Mutations of a nanobody modelled against a 2'-5' RNA ligase

The target is a 2'-5' RNA ligase from Comamonadaceae, possibly one domain of the full protein. The site comprises several strands, their neighbouring loops and the N-terminus, and presents aromatic, aliphatic and charged side chains.

Target sequence: MAARRQLLIGLFPTREVQAKIETHRKEWLWPRGCSFPPLERLHLTLQYLDDQQEDAEQRLRAALAEVSTQPLELTLDRSCTWPNNVSVMQLSEHEGLRRLQRDITHVLLRAGFPLLVHVWTPHITIARHSEHAAGPTLRTPIRWTATEFRLVRSHFTSPFRHELLGSYPLH

Starting nanobody (VHH) sequence: QVQLVESGGGLVQAGGSLRLSCAASGITSFIYSMAWYRQDPGKQRALVARIDLFDNTYYDDSVKGRFTISRDNAKNTVHLQMNSLKPEDTAVYYCNANVDFLPDGYWGQGTQVTVSS

Structure prediction before any mutation:
């Protein structure tokens, strides 16, 4: 198949949070044919873009560097399978997270990047093709201190891989 | 914004064949899998077949060996070849395109398949 590449701006959980998500994911009864993102690829997407040429990528990095937001104290408090058969961790409401997503969107639009996503529901994908999967109630909320967001190129190859393009500390 | 246009449904005798097609247009670069679902009156849509970006396929047990999902080399169209059709295959068939950021994904309008005895 033709290789496809995309850009992802997102929050990547720490190793401690990844381990807690994995413990919960192992408690599910998964149907056959599921695919599971490896722990290092678990993330909360803030924005997607098509891949960019080098000059536009430099402009993109400069725009993202303008974002100024304090570290976020996030809580993963539930999980479910969406109608599109993607199983997700969901978050409690967090205004700082919504503001971060809006600020990223604003700087990208101002820098001239067309955005592809107009509706945003914060989540972490833990399984795909998980038809009718249901997991147990998450008894202990998973707390996550997010201290940076990342710009990542996704390579839709076999195997799939992420390429880190930039990290942007939250202050 | 993805639009899905289905075609190829209709009336066919038992034992016959149909080929359903689903053409995707718009911003298709974020689609990671496409699928055919069927819907019986009063029931939820049920997965019939799925194909992903790497040509991995999945089939419901009731259609294995009779139905084949494929992608066109032009990569914006998926097909469902339906062979050895049975009256039980009568349903509205929907094309679905999956993306991570939209919980419902994108759906076509549906196409009726009717298999007469």
């Amino acid at each position: 198949m033709a290789a496809r590449r995309q850009l992802l701006i997102g929050l990547f959980p720490t190793r401690e949070v990844q381990a807690k998500i994995e413990t919960h994911r192992k408690e599910w009864l998964w149907p056959r044919g599921c695919s599971f993102p490896p722990l290092e690829r678990l993330h909360l997407t803030l924005q997607y873009l098509d891949d960019q040429q080098e000059d536009a990528e430099q402009r993109l990095r400069a725009a993202l560097a303008e974002v100024s937001t304090q570290p976020l104290e996030l809580t993963l408090d539930r999980s479910c399978t969406w109608p599109n058969n993607v199983s997700v961790m969901q978050l409690s409401e967090h205004e700082g997270l919504r503001r971060l997503q809006r600020d990223i969107t604003h700087v990208l639009l101002r820098a001239g990047f067309p955005l592809l996503v107009h509706v945003w529901t914060p989540h972490i994908t833990i399984a795909r093709h998980s038809e009718h999967a249901a997991g147990p109630t998450l008894r202990t909320p998973i707390r996550w201190t997010a201290t940076e967001f990342r710009l990542v190129r996704s390579h839709f190859t076999s195997p799939f891989r992420h390429e880190l393009l930039g990290s942007y500390p939250l202050h | 914004q993805v639009q899905l246009v289905e075609s190829g449904g209709g009336l066919v005798q038992a034992g016959g064949s149909l080929r359903l097609s689903c053409a995707a247009s718009g911003i298709t670069s974020f689609i990671y899998s496409m699928a055919w679902y069927r819907q019986d009156p009063g029931k939820q849509r049920a997965l019939v077949a799925r194909i992903d970006l790497f040509d991995n396929t999945y089939y419901d047990d009731s259609v294995k060996g009779r139905f084949t999902i494929s992608r066109d080399n032009a990569k914006n169209t998926v097909h469902l070849q339906m062979n050895s059709l049975k009256p039980e295959d009568t349903a509205v068939y929907y094309c679905n395109a999956n993306v991570d950021f939209l919980p419902d994904g994108y759906w076509g309008q549906g196409t009726q398949v009717t298999v007469s005895s």

All structures and binding outcomes here come from computation, not experiment. Numbering is sequential along each chain and follows no antibody scheme. Target residues are labelled as such; all others belong to the binder. Each step mutates the best design so far, called the reference.

In the starting model, Phe30 of CDR1 rests against target Gln6, Tyr48, Leu49 and Leu116, and CDR2 meets the loop around target Phe156. In CDR3, Asp100 forms a salt bridge with target Arg128, while several backbone groups hydrogen-bond to target Asn84.

In the first step, Asp52Asn (CDR2) with Leu102Asp (CDR3) is predicted to render the binder far less potent than the reference, and no reliable complex emerges. Asp52 only grazes target His129, whereas the backbone of Leu102 bonds to target Asn84. A carboxylate at 102 might unsettle this loop, but the two effects cannot be separated. Neither mutation is kept.

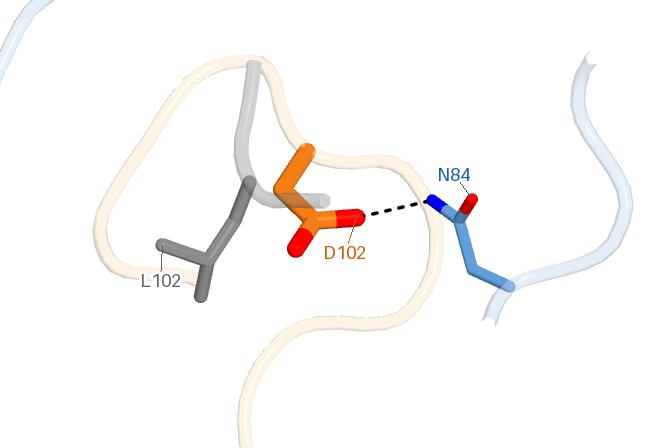
Leu102Asp beside target Asn84, with the old side chain gray, the new one orange and target residues blue. Only one of the repeated predictions is pictured each time, with dashes for its possible hydrogen bonds; the text follows the consensus of the predictions, so the two can differ.

The next mutant carries Thr28Val (CDR1), Phe54Val (CDR2) and Gly105Ala (CDR3); its predicted binding is enhanced. Val28 gives up a marginal contact with target Arg4, and Val54 holds target Phe156 and Thr157 but not Ser158. Ala105 packs against target Asn84, which glycine hardly reaches, and Tyr32 gains target Val86, although hydrogen bonds from Ser33 and Asn98 disappear. No single mutation can be credited, and all three enter the reference.

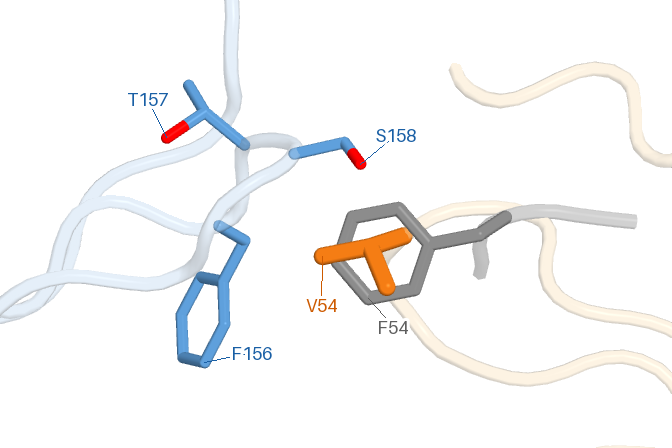
Phe54Val with target Phe156, Thr157 and Ser158.

Following Met34Val in CDR1, computed affinity is maintained. Neither side chain makes a lasting target contact, which probably explains the tolerance. A hydrogen bond from Asp100 to target Tyr48 lapses without evident cost. The reference keeps Met34.

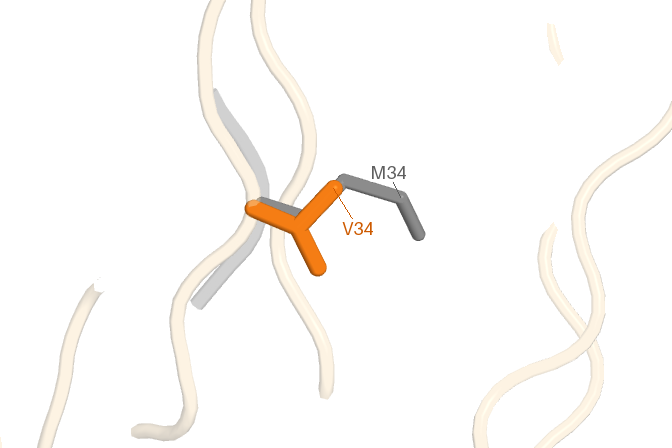
Met34Val, with no target residue near enough to be drawn.

According to the prediction, the Ala105Thr variant binds much like the reference. The larger, branched side chain trades packing on target Asn84 for the adjacent Pro83, and Asn98 recovers its bond to the target Asn84 backbone. The exchange appears even, and alanine stays.

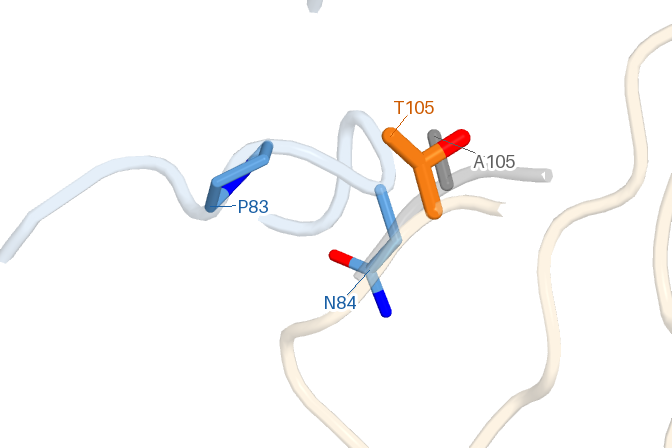
Ala105Thr with target Pro83 and Asn84.

Relative to the reference, the variant with the CDR1 pair Phe30Tyr and Tyr32Lys is expected to bind about the same. Tyr30 retains target Gln6 and Tyr48 but loses Leu116 and Val117. Lys32 hydrogen-bonds to target Gln6, replacing the tyrosine's bond to the target Asn84 backbone and its packing on target Val86, Arg128 and His129. The contacts do not readily explain why these losses cost so little. The pair is not adopted.

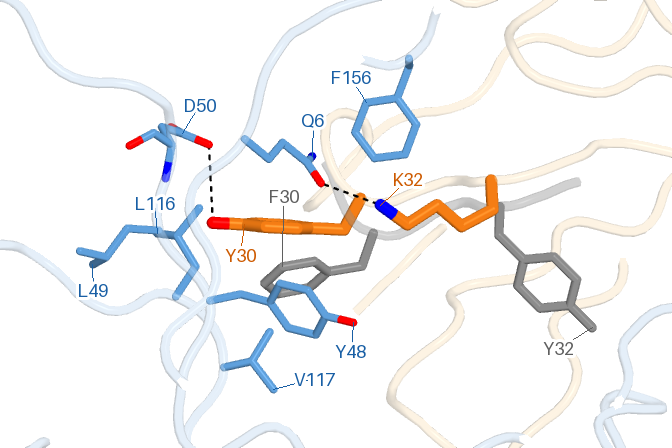
Phe30Tyr and Tyr32Lys among target residues including Gln6, Tyr48, Leu116 and Val117.

Arg50Tyr in CDR2 is predicted to leave the binder about as potent as the reference. Like arginine, tyrosine bonds to the backbone of target Gly33 and lies against target His129. Its hydrogen bond to that histidine is missing, but Ser33 supplies one. Spanning these two target residues therefore seems to matter more than charge. Arg50 is retained.

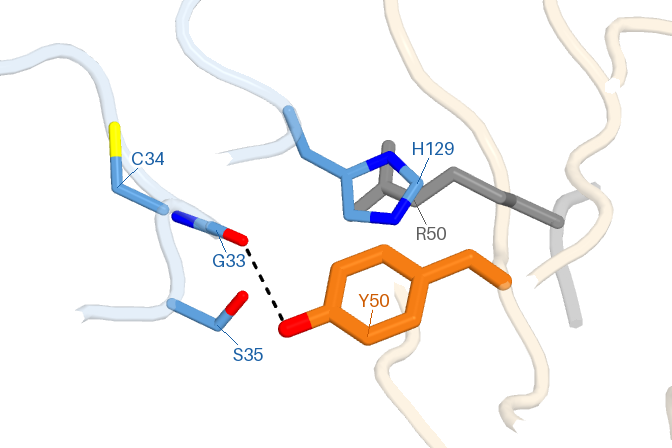
Arg50Tyr with target Gly33, Cys34, Ser35 and His129.

In the CDR2 mutant Tyr58Lys, modelled binding is preserved. The ring packs against target Gly33, whereas the flexible lysine only brushes target Arg32 and Gly33. This contact seems to contribute little, and the reference is unchanged.

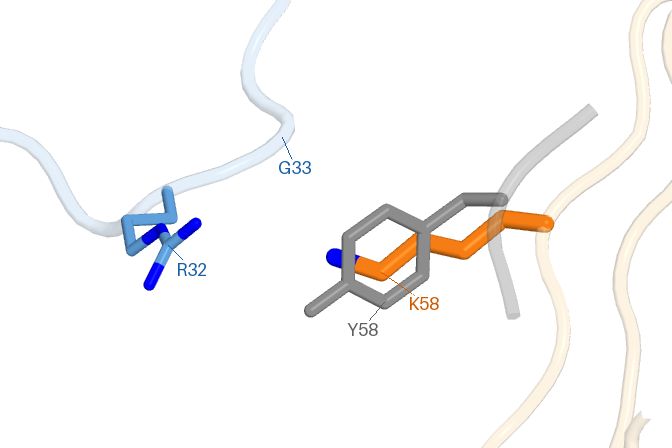
Tyr58Lys with target Arg32 and Gly33.

With Ile27Val and Ser33Asn in CDR1 and Arg50Lys in CDR2, predicted affinity decreases sharply, and no credible binding arrangement emerges. Ile27 lies at the fringe of target Leu116 and Val117, and Ser33 at that of target His129. Lysine keeps the charge of Arg50 but might not bridge target Gly33 and His129, as both arginine and tyrosine do. The cause remains unassigned, and the set is discarded.

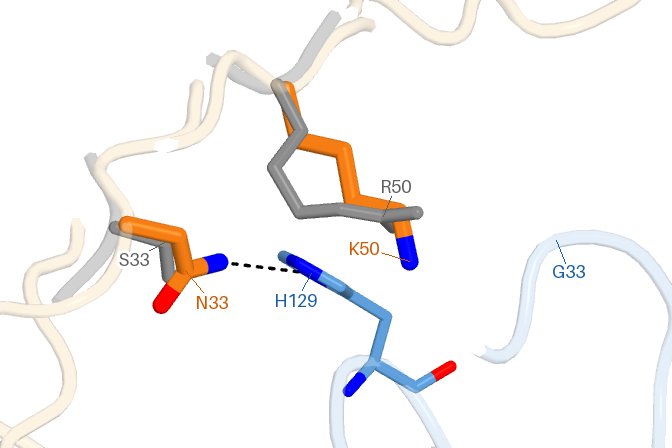
Arg50Lys and Ser33Asn with target Gly33 and His129.

The Asp104Glu variant, altered in CDR3, is predicted to bind better than the reference. Both acids make only glancing contact with target Asn84, and the model loses the Asp100 bond to target Tyr48 and the Ala105 packing on target Asn84. The contacts thus do not account for the gain. Glu104 is carried forward.

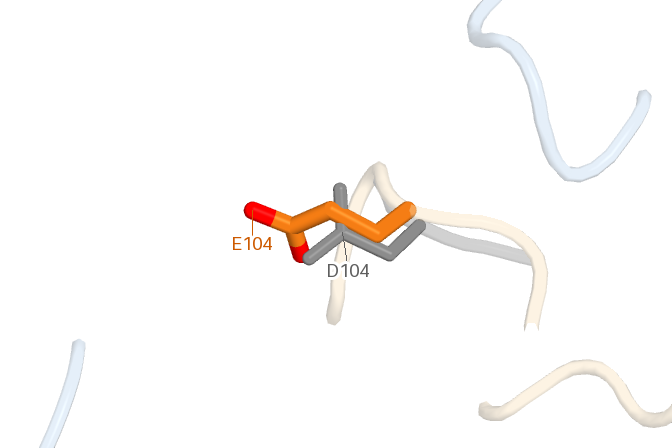
Asp104Glu, with no target residue within drawing range.

Relative to this reference, the CDR2 variant Val54Gln is expected to bind better. Glutamine preserves the packing on target Phe156 and Thr157 and adds a hydrogen bond to the backbone of the latter. Its amide can satisfy a main-chain polar group as valine cannot, a plausible source of the gain. Gln54 joins the reference.

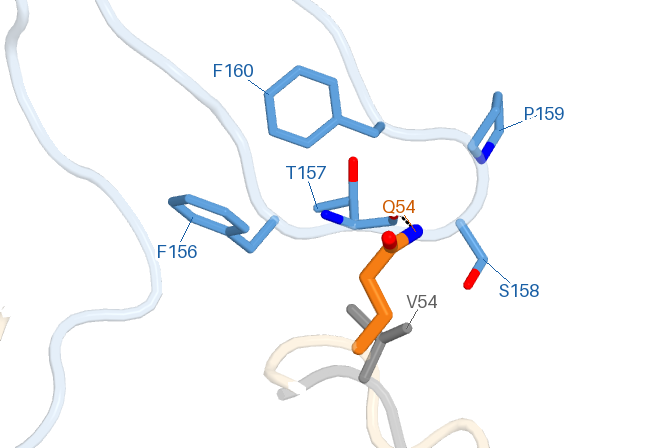
Val54Gln beside the target loop from Phe156 to Phe160.

Together, Phe30Pro (CDR1), Asp55Ile (CDR2) and Asn98Ala (CDR3) are predicted to make the binder less potent. Proline keeps target Gln6 but loses Tyr48 and Leu49; the binder shifts, and the Ser29 backbone bond to target Gln6 breaks. Ile55 drops a faint contact with target Arg4, while Ala98 still packs against target Asn84. Removal of the aromatic ring is a likely but unisolated cause. None is kept.

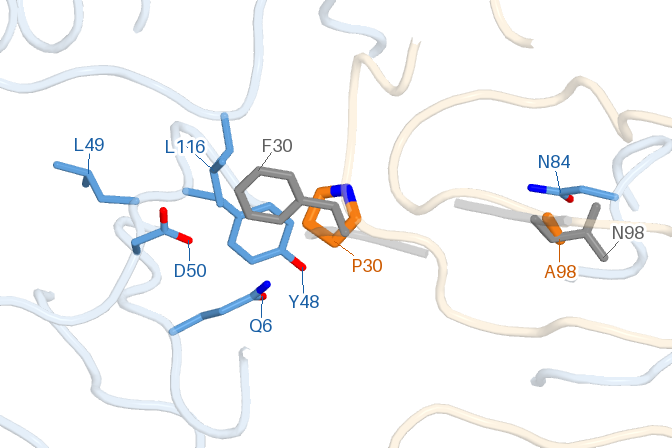
Phe30Pro and Asn98Ala with target residues including Gln6, Tyr48, Leu49 and Asn84.

The next mutant combines Phe30Trp in CDR1 with Phe101Leu and Leu102Arg in CDR3; computed binding is diminished. Tryptophan leaves target Gln6, Tyr48 and Leu49 for Leu116 and Val117, suggesting that it is too bulky for the phenylalanine's place. Leu101 retains target Tyr48 and Val117 and adds Thr45, and Arg102 preserves the backbone bond to target Asn84. A new salt bridge from framework Asp61 to target Arg32 apparently cannot compensate, and the reference stands.

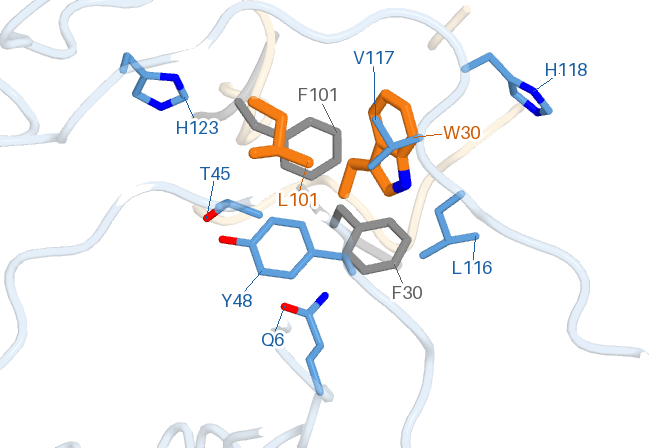
Phe30Trp and Phe101Leu with target residues including Gln6, Thr45, Tyr48, Leu116 and Val117.

After Ser29Glu in CDR1 and Asp100Glu and Ala105Tyr in CDR3, expected affinity falls steeply, with no dependable model of the complex. Ser29 bonds to target Asp50 and, through its backbone, Gln6; glutamate would bring like charges together. Glu100 could distort the salt bridge to target Arg128, and Tyr105 could crowd target Pro83 and Asn84. Any of these may be responsible, and all are dropped.

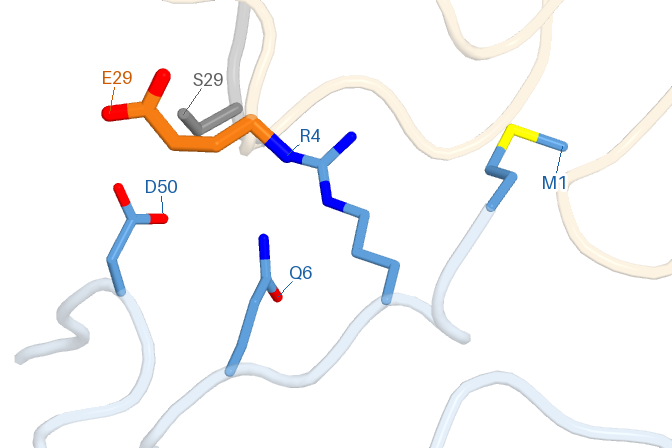
Ser29Glu with target Met1, Arg4, Gln6 and Asp50.

The variant with Tyr32Phe (CDR1) and Leu53Val (CDR2) is predicted to bind better than the reference. Phe32 lacks the hydroxyl for bonding to the target Asn84 backbone but still packs against target Val86, Arg128 and His129. Val53 holds target Phe156 and gains Met1 and Ala2, while Ile31 packs against target Met1 and forms a main-chain bond with target Ala2. Engagement of the N-terminus may underlie the gain. Both mutations are carried forward.

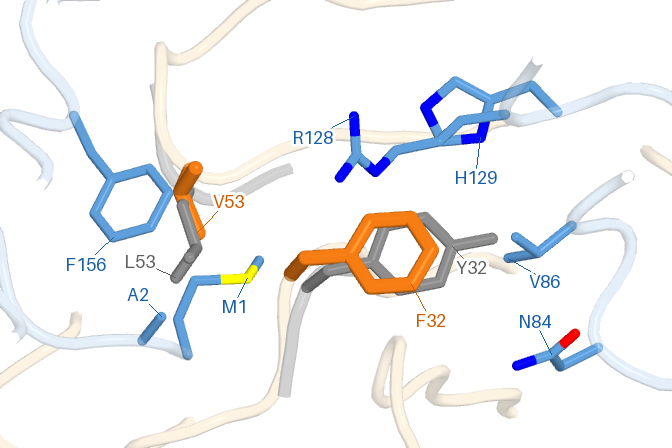
Tyr32Phe and Leu53Val with target Met1, Ala2, Asn84, Val86, Arg128, His129 and Phe156.

Relative to the reference, the variant with Val53Leu (CDR2) and Pro103Asn (CDR3) is expected to bind worse. Leu53 touches the same target residues as valine, Met1, Ala2 and Phe156. Asn103 stays against target Trp82 but loses the main-chain bond to target Asn84, and Phe32 parts from target His129. The broken bond offers one explanation, though leucine may also contribute. Neither mutation is retained.

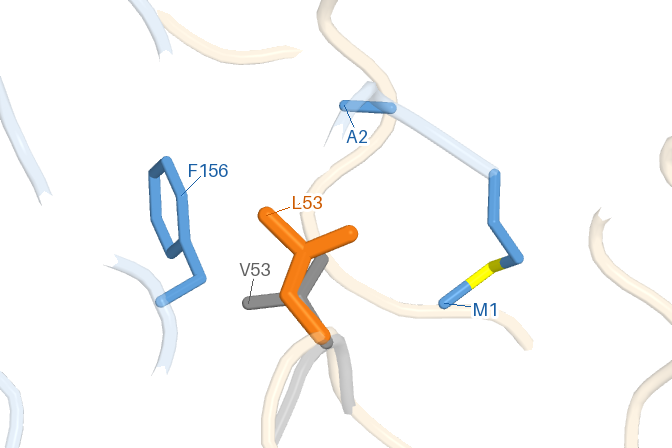
Val53Leu with target Met1, Ala2 and Phe156.

Pro103Arg in CDR3 leaves predicted potency essentially unchanged. Arginine maintains both the packing on target Trp82 and the main-chain bond to target Asn84. Taken with the asparagine variant, this suggests that the bond matters more than the proline ring. The reference keeps Pro103.

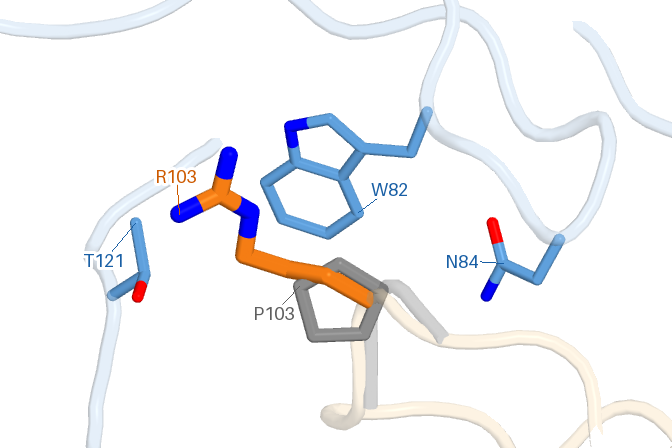
Pro103Arg with target Trp82, Asn84 and Thr121.

In the CDR3 mutant Ala105Glu, predicted binding is diminished. Glutamate packs against target Pro83 and Asn84, which alanine now scarcely contacts. However, framework Tyr37 loses its bond to target Asn85, Arg50 its bond to target His129, and Asn98 its packing on target Asn84. Since threonine is tolerated, the greater length or the charge may disturb these neighbours. Alanine stays.

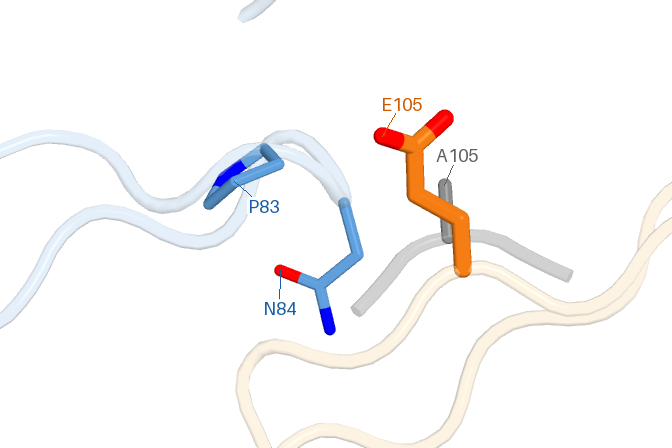
Ala105Glu with target Pro83 and Asn84.

Following Phe30Leu and Ser33Met in CDR1 and Arg50Gly in CDR2, computed affinity decreases greatly, and the binder cannot be placed reliably. The set removes the ring lying against target Gln6, Tyr48, Leu49 and Leu116, adds bulk near target Met1 and His129, and deletes the side chain linking target Gly33 and His129. Several supports may fail at once, and the mutations are discarded.

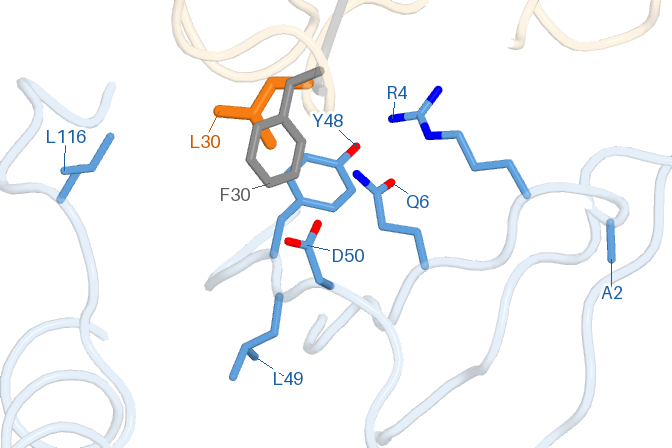
Phe30Leu with target residues including Gln6, Tyr48, Leu49 and Leu116.

The best design overall is the reference reached with Tyr32Phe and Leu53Val. It differs from the start by Thr28Val, Tyr32Phe, Leu53Val, Phe54Gln, Asp104Glu and Gly105Ala, and is predicted to bind far better, through a confidently modelled interface.

Final sequence: QVQLVESGGGLVQAGGSLRLSCAASGIVSFIFSMAWYRQDPGKQRALVARIDVQDNTYYDDSVKGRFTISRDNAKNTVHLQMNSLKPEDTAVYYCNANVDFLPEAYWGQGTQVTVSS

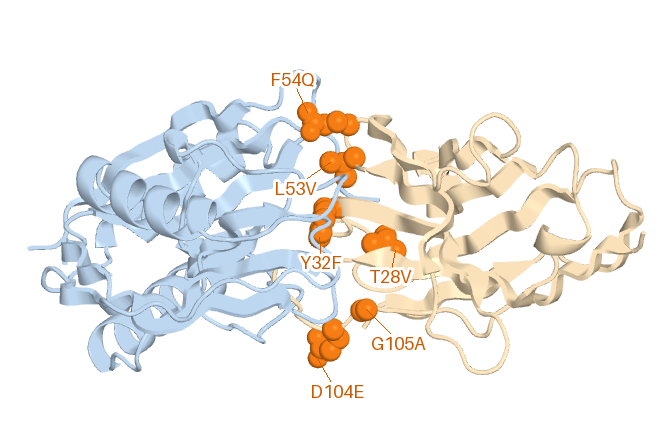
The final complex, with the target pale blue, the binder pale orange and side chains that differ from the start as orange spheres.

For this target, the predictions favor a phenylalanine-sized ring at 30 against target Tyr48 and Leu49, and a small hydrogen-bonding residue at 29 facing target Asp50. They favor Phe32 with Val53, a pairing that accompanies contact with the target N-terminus, and arginine or tyrosine at 50 spanning target Gly33 and His129. Glutamine at 54 and glutamate at 104 each improve predicted binding in isolation, the latter for unclear reasons. In CDR3, the favored designs keep the Asp100 salt bridge to target Arg128, Phe101 against target Tyr48 and Val117, the backbone bonds from 102 and 103 to target Asn84, and a small neutral residue at 105.

The mutation that the predictions most clearly disfavor on its own is glutamate at 105. Proline, tryptophan or leucine at 30, acids at 29 or 102, larger residues at 33, lysine or glycine at 50, and asparagine at 103 also warrant caution, although each is disfavored only in combination with other mutations.